The binder covers a largely acidic surface on a CDI immunity protein domain-containing protein from Bacillaceae. Strands bearing aromatic side chains form part of this surface, and neighboring loops and helices add aspartates, glutamates and other polar groups. The binder is a 78-residue minibinder that meets the site with two helices.

Target sequence: MLIDKQPVIQDFFSFLKSDLLYVLECLSRGEPWQDHMMGYELPEHSEEIEFKEGIMIFINTASYKEIIMNSSDFYGCLKEICMEFVGENQEQKIQVYVLMDKIKTVLNL

Starting binder sequence: SIAELEAEVLFLRIELGKVLFARRIYQLQREFIDAQGLTGEGQVESNALQAKKDALTPIMRAVRAELREASRRLEAAQ

Here is the predicted structure of the unmutated complex.
């Protein structure tokens, strides 16, 4: 459950909702993404060995915070915000589900 | 000193913010051009913006690495 995660994880996925469809497209293509304050990198995007074990997320606001998430935990949190989004935007349900299936393959889940 | 580490961390946070912002602007500019339908001139401009965005990636990573280290040193000093 997202509510049980560290604050940086909760904030990342909460902020992600404002740009969700764009971010889902990036993830479905295996691409990194960032805006002016936060982002993620997949293991193949990182040069440092400890970051190759999972997905790095970061937020640079009043403080800088980063964490490595395993792919299963990342996908679970992503799925949670996607279900909230679909509940508020029923017309985009199919688009979101198709992207989520592609992302599952990209993350080897 | 702690004060010196705090100043370094603040400086690096600001530098990271500048790089993230510049990189995001290039991304948005490219998206606007791509949405107009790619022509010969549009494709050249889109490729140039992609190259500018790509050039900022190693800079962003280097600044993040420095910020990570400075933050760790500050936390250890407290």
């Amino acid at each position: 459950m997202l509510i049980d995660k560290q604050p940086v994880i909760q904030d990342f996925f909460s902020f992600l909702k404002s740009d969700l469809l764009y971010v889902l497209e990036c993830l479905s293509r295996g691409e990194p993404w960032q805006d002016h304050m936060m982002g993620y990198e997949l293991p193949e995007h990182s040069e440092e060995i400890e970051f190759k074990e999972g997905i790095m997320i970061f937020i640079n606001t009043a403080s800088y915070k980063e964490i490595i998430m395993n792919s299963s935990d990342f996908y679970g949190c992503l799925k949670e915000i996607c279900m909230e989004f679909v509940g508020e935007n029923q017309e985009q349900k199919i688009q979101v589900y198709v992207l989520m299936d592609k992302i599952k393959t990209v993350l080897n889940l | 000193s702690i004060a010196e580490l705090e100043a370094e961390v603040l400086f690096l946070r600001i530098e990271l913010g500048k790089v993230l912002f510049a990189r995001r602007i290039y991304q948005l500019q490219r998206e606007f051009i791509d949405a107009q339908g790619l022509t010969g001139e549009g494709q050249v401009e889109s490729n140039a913006l992609q190259a500018k965005k790509d050039a900022l990636t190693p800079i962003m990573r280097a600044v993040r690495a420095e910020l990570r280290e400075a933050s760790r040193r500050l936390e250890a000093a407290q």

The binder's first helix runs from the loop beginning at target Asn60, past target Phe58 and Gln34, to target Asp19 and Tyr22. Its second helix presents arginines to target Glu41, Glu48 and Glu66. All structures and binding effects described here are computed, and would need confirming by experiment. Mutations are always in the binder, and each variant is built on and compared with the best design so far.

## Variant 1: positions 27, 61 and 64

With Gln27 to Ala, Arg61 to Ile and Arg64 to Ser, predicted affinity sinks far below that of the starting design. Originally, Gln27 hydrogen bonds to target Tyr22, and both arginines form salt bridges with target Glu41. The variant cannot be placed reliably. Lost charge pairing is a plausible cause, although no single mutation can be blamed.

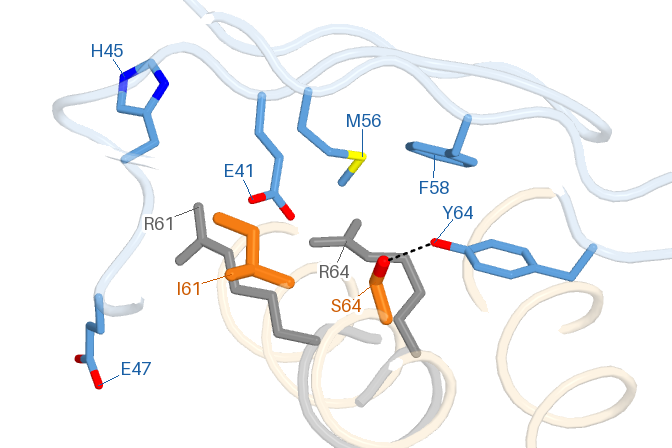
Arg64 to Ser and Arg61 to Ile near target Glu41, His45 and Tyr64, with old side chains gray, new ones orange and target residues blue. In every panel, a dashed line is a polar contact in that particular model; a bond that most other predictions lack is treated as absent in the text.

## Variant 2: positions 16, 60 and 67

Modeled here are Leu16 to Phe, Met60 to Glu and Leu67 to Ile, which appear to impair binding severely. Both leucines originally rest against target Tyr64, while Met60 grazes target Gln34 and Glu41. No dependable arrangement emerges for the variant. A new carboxylate near target Glu41 might be repelled, but that mutation is not tested alone.

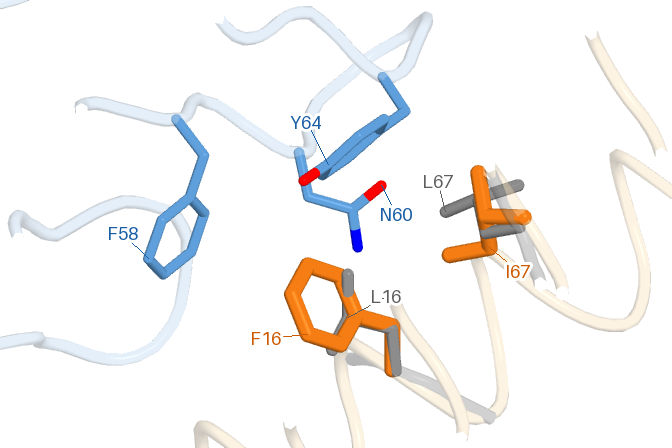
Leu16 to Phe and Leu67 to Ile, overlaid on the earlier pose beside target Phe58, Asn60 and Tyr64.

## Variant 3: positions 16, 24 and 67

For predicted binding, Leu16 to Ile, Arg24 to Lys and Leu67 to Lys are together very harmful. Arg24 starts out paired with target Asp19, and lysine keeps its charge. Both leucines touching target Tyr64 are replaced, however, one by a charged residue. This may spoil nonpolar packing, though the variant's placement is too uncertain to tell.

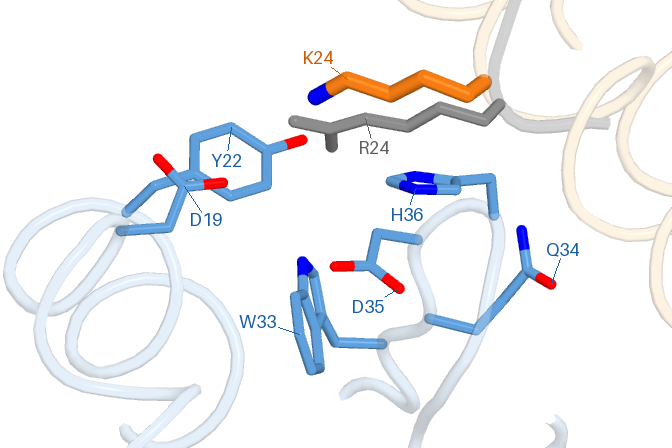
Arg24 to Lys, overlaid on the earlier pose near target Asp19, Tyr22 and Asp35.

## Variant 4: position 61

The Arg61 to His variant's predicted affinity rises far above that of the starting design. Arginine forms a salt bridge with target Glu41 and a hydrogen bond to the backbone of target His45. Histidine instead hydrogen bonds to target Glu41 and lies against target Glu47.

Elsewhere, binder Arg64 gains a salt bridge with target Glu47 and contact with target Met56, and binder Arg23 gains a hydrogen bond to target Gln34. The shorter side chain may leave Arg64 more room among the glutamates. His61 is carried forward.

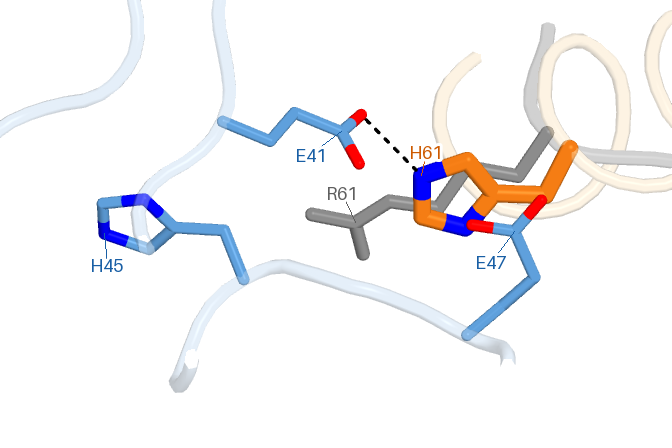
Arg61 to His beside target Glu41, His45 and Glu47.

## Variant 5: positions 16, 64 and 65

In the model, Leu16 to Ile, Arg64 to Tyr and Ala65 to Lys appear to weaken binding greatly. Beforehand, Leu16 contacts target Asn60 and Tyr64, Arg64 bridges target Glu41 and Glu47, and Ala65 scarcely reaches target Glu48. Tyrosine cannot replace those salt bridges, which may matter, but the variant yields no reliable complex to inspect.

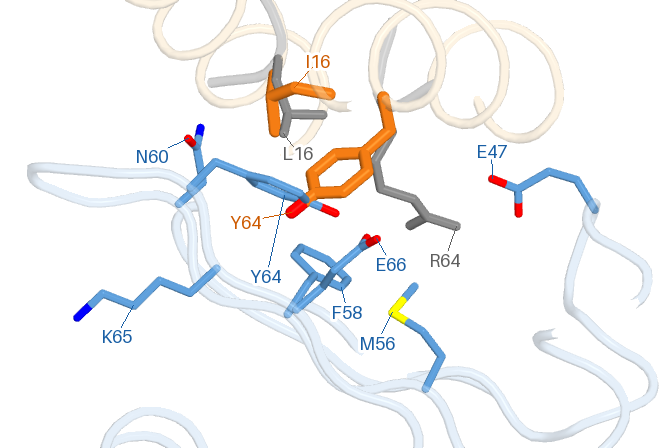
Arg64 to Tyr and Leu16 to Ile, overlaid on the earlier pose near target Glu47, Phe58 and Tyr64.

## Variant 6: positions 20, 31 and 64

Leu20 to Lys, Glu31 to Pro and Arg64 to Gly are predicted to be highly damaging to binding. Leu20 normally nestles among target Gln34, His36, Met37 and Phe58, where a charge is probably costly to bury. Proline and glycine also tend to destabilize helices, and glycine removes the salt bridges of Arg64. Any of these could contribute, and the new contacts remain unresolved.

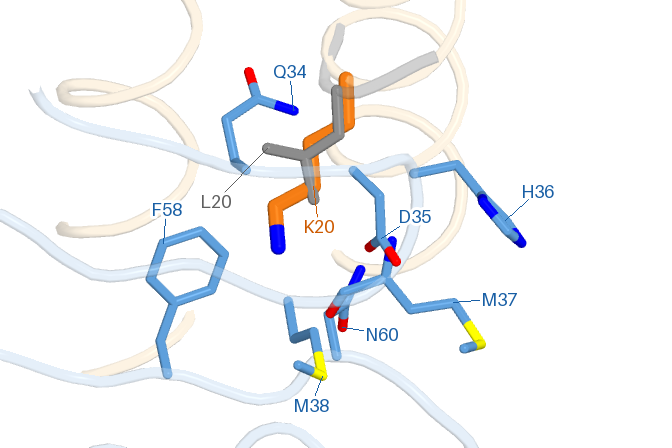
Leu20 to Lys, overlaid on the earlier pose among target Gln34, His36, Met37 and Phe58.

## Variant 7: position 13

The Arg13 to Gly variant's computed affinity falls below that of the best design so far. Arginine hydrogen bonds to the backbone of target Thr61 and Ala62 and lies along target Ala62 and Ser63. Glycine keeps only the backbone hydrogen bond to target Asn60, suggesting that a side chain here helps hold this loop.

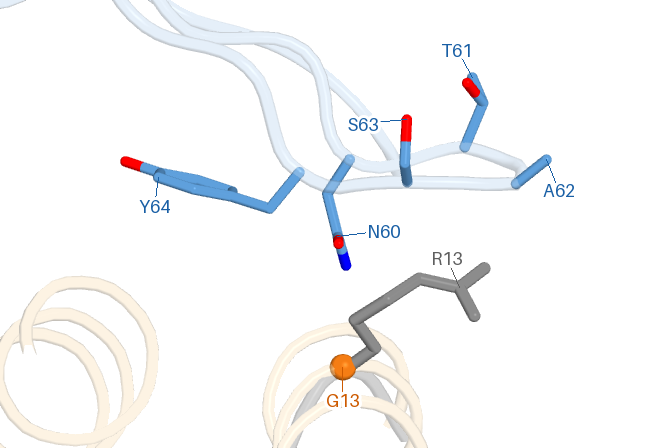
Arg13 to Gly beside the target loop from Asn60 to Tyr64.

## Variant 8: position 31

The mutation modeled here is Glu31 to Arg, and it appears to enhance binding greatly. Glutamate touches and hydrogen bonds to target Tyr22. Arginine still lies against that ring but trades the hydrogen bond for a salt bridge with target Asp19, so the reversed charge probably suits this acidic spot. Binder Gln27 also gains packing against target Tyr22 and a hydrogen bond to the backbone of target Gln34. Arg31 is kept alongside His61.

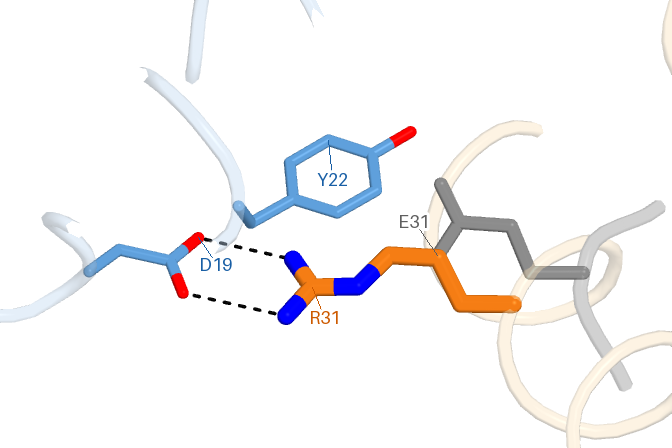
Glu31 to Arg beside target Asp19 and Tyr22.

## Variant 9: position 16

For predicted binding, Leu16 to Gln is very harmful. Leucine sits against target Asn60 and Tyr64, whereas in the variant the binder shifts and glutamine only brushes target Gln34, Asp35 and His36. Binder Arg13 rearranges its hydrogen bonds and loses hold of target Ala62. A nonpolar side chain at position 16 seems to help seat the helix.

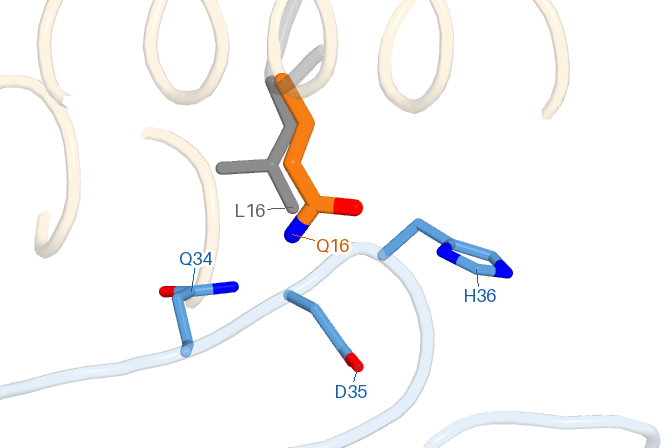
Leu16 to Gln near target Gln34, Asp35 and His36, with the old binder overlaid on the new pose.

## Variant 10: position 24

The Arg24 to Tyr variant's predicted affinity stays about level with the best design so far. Tyrosine gives up the salt bridge with target Asp19, keeps contact with target Asp35 and adds target His36. Binder Gln27 loses its bond to the backbone of target Gln34, and binder Arg68 its bridge to target Glu48. Ring packing may offset these losses. The variant is not adopted.

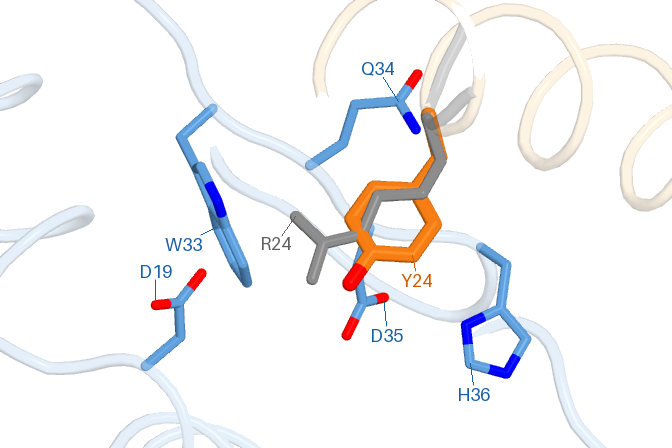
Arg24 to Tyr beside target Asp19, Asp35 and His36.

## Variant 11: positions 31, 64 and 68

Modeled together, Arg31 to Tyr, Arg64 to Met and Arg68 to Trp appear to impair binding severely. Between them, these arginines pair with target Asp19, Glu41, Glu47, Glu48 and Glu66. All the replacements are neutral, and the variant finds no convincing position on the target. Lost charge complementarity is a likely explanation, though each mutation's share is unknown.

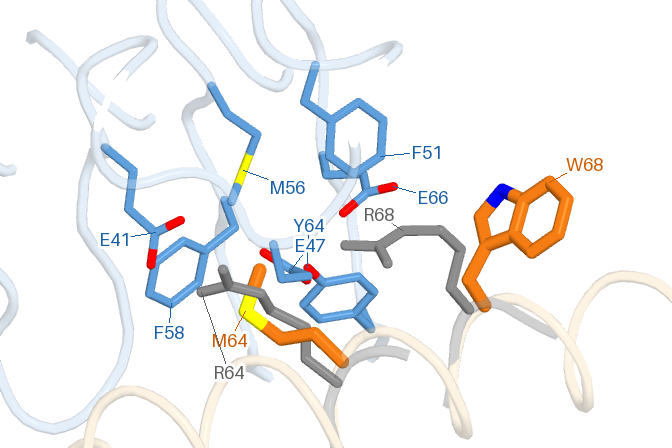
Arg68 to Trp and Arg64 to Met, overlaid on the earlier pose near target Glu41, Glu47, Phe51 and Glu66.

## Variant 12: positions 13, 16 and 24

For predicted binding, Arg13 to Gln, Leu16 to Phe and Arg24 to Tyr are together beneficial. Gln13 loses contact with target Ala62 but adds packing and a further hydrogen bond at target Asn60. Phe16 keeps leucine's partners and also reaches target Phe58, while Tyr24 again exchanges the salt bridge for contact with target His36.

Since Tyr24 alone makes little difference, the gain may come from a closer fit at position 13, aromatic packing at position 16, or the combination. The result also suggests that Phe16 alone does not explain variant 2. All three mutations are carried forward.

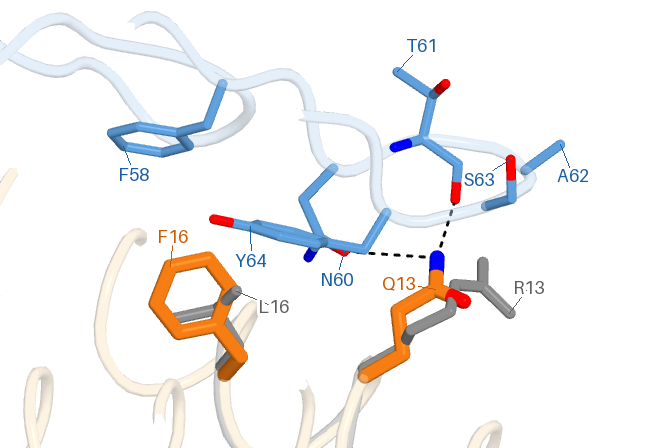
Arg13 to Gln and Leu16 to Phe beside target Phe58, Asn60, Ser63 and Tyr64.

## Variant 13: position 23

With Arg23 to Gln, computed affinity remains roughly level with the best design so far. Arginine rests on target Gln34 and hydrogen bonds to it, whereas glutamine hardly reaches it. That contact therefore seems to contribute little. Arg23 is retained.

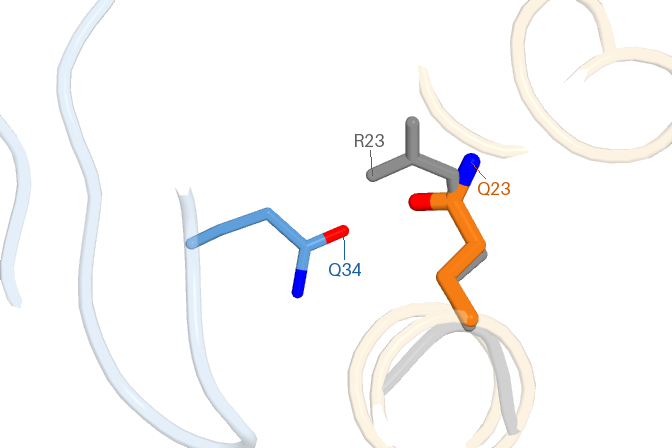
Arg23 to Gln beside target Gln34.

## Variant 14: position 60

The modeled mutation is Met60 to Asn, and it appears to weaken binding. Methionine only skims target Gln34 and Glu41. Asparagine hydrogen bonds to target Gln34, but binder Leu20, Arg23 and Gln27 all lose their hydrogen bonds to that residue. The new bond may disrupt a more useful network, a cost that added contact between binder Arg64 and target Met56 apparently does not repay.

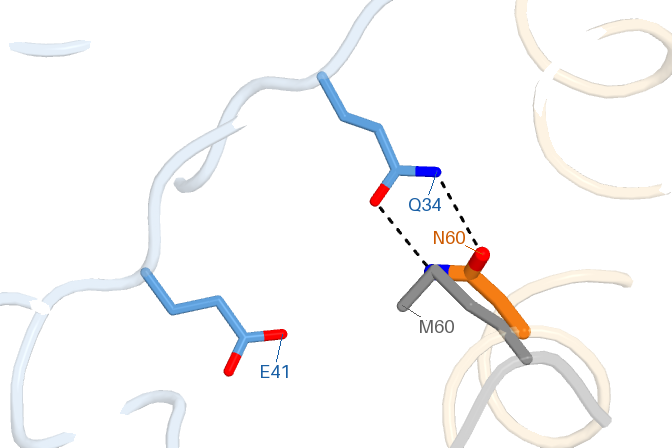
Met60 to Asn beside target Gln34 and Glu41.

## Variant 15: position 31

Arg31 to Ala is predicted to be harmful to binding. Arginine pairs with target Asp19 and leans on target Tyr22, while alanine makes no lasting contact. Together with variant 8, this suggests that the position benefits from both reach and positive charge.

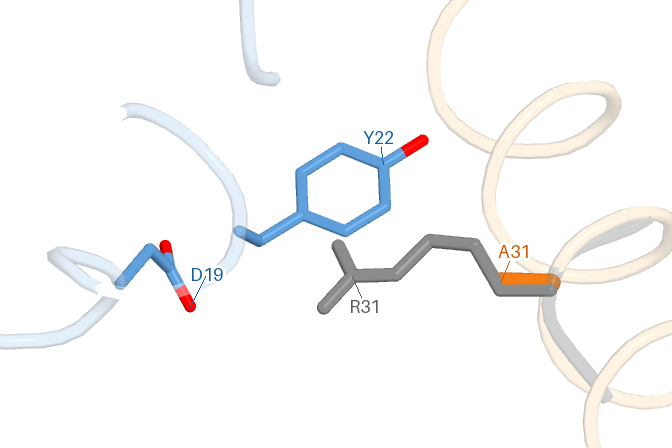
Arg31 to Ala beside target Asp19 and Tyr22.

## Variant 16: position 16

The Phe16 to Gly variant's predicted affinity drops below that of the best design so far. The ring contacts target Phe58, Asn60 and Tyr64, whereas glycine only grazes target Asn60, and binder Leu20 loses contact with target His36. New contacts from binder Gln13, His61 and Arg64 seem insufficient to replace the missing nonpolar surface.

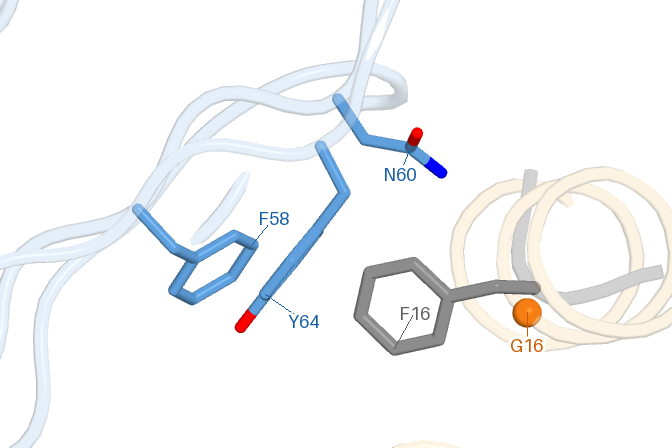
Phe16 to Gly beside target Phe58, Asn60 and Tyr64.

## The resulting interface

The best design overall is variant 12, which is predicted to bind far better than the start and has a confidently modeled interface. It carries Arg13 to Gln, Leu16 to Phe, Arg24 to Tyr, Glu31 to Arg and Arg61 to His.

Final binder sequence: SIAELEAEVLFLQIEFGKVLFARYIYQLQRRFIDAQGLTGEGQVESNALQAKKDALTPIMHAVRAELREASRRLEAAQ

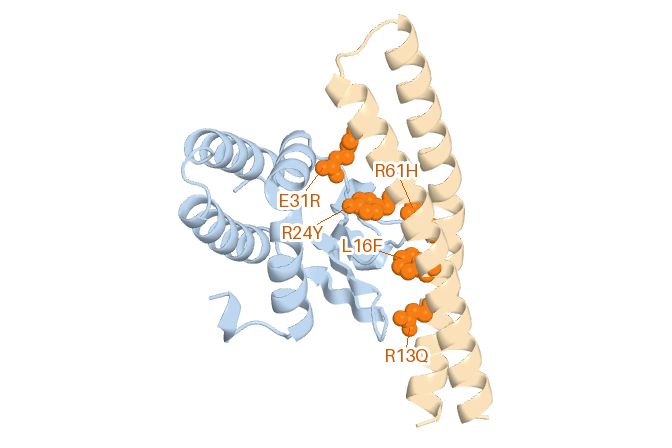
The whole final complex, with the target pale blue, the binder pale orange and side chains that differ from the start as orange spheres.

On the binder's first helix, the predictions favor a nonpolar center, with Phe16 and Leu20 against target Phe58 and its neighbors. Polar anchors flank it: a hydrogen-bonding side chain at position 13 for the target Asn60 loop, Gln27 for target Tyr22 and Gln34, and arginine at position 31 for target Asp19. Binder positions 23 and 24 tolerate the single substitutions tried.

On the second helix, they favor histidine over arginine at position 61, so more positive charge is not always preferred. Binder Arg64 and Arg68 pair with target Glu41, Glu47 and Glu66, and binder Leu67 rests on target Tyr64, although these three positions are tested only in combinations. The predictions argue against glycine at position 13, glutamine or glycine at 16, glutamate or alanine at 31, asparagine at 60, and removing several acid-facing arginines at once.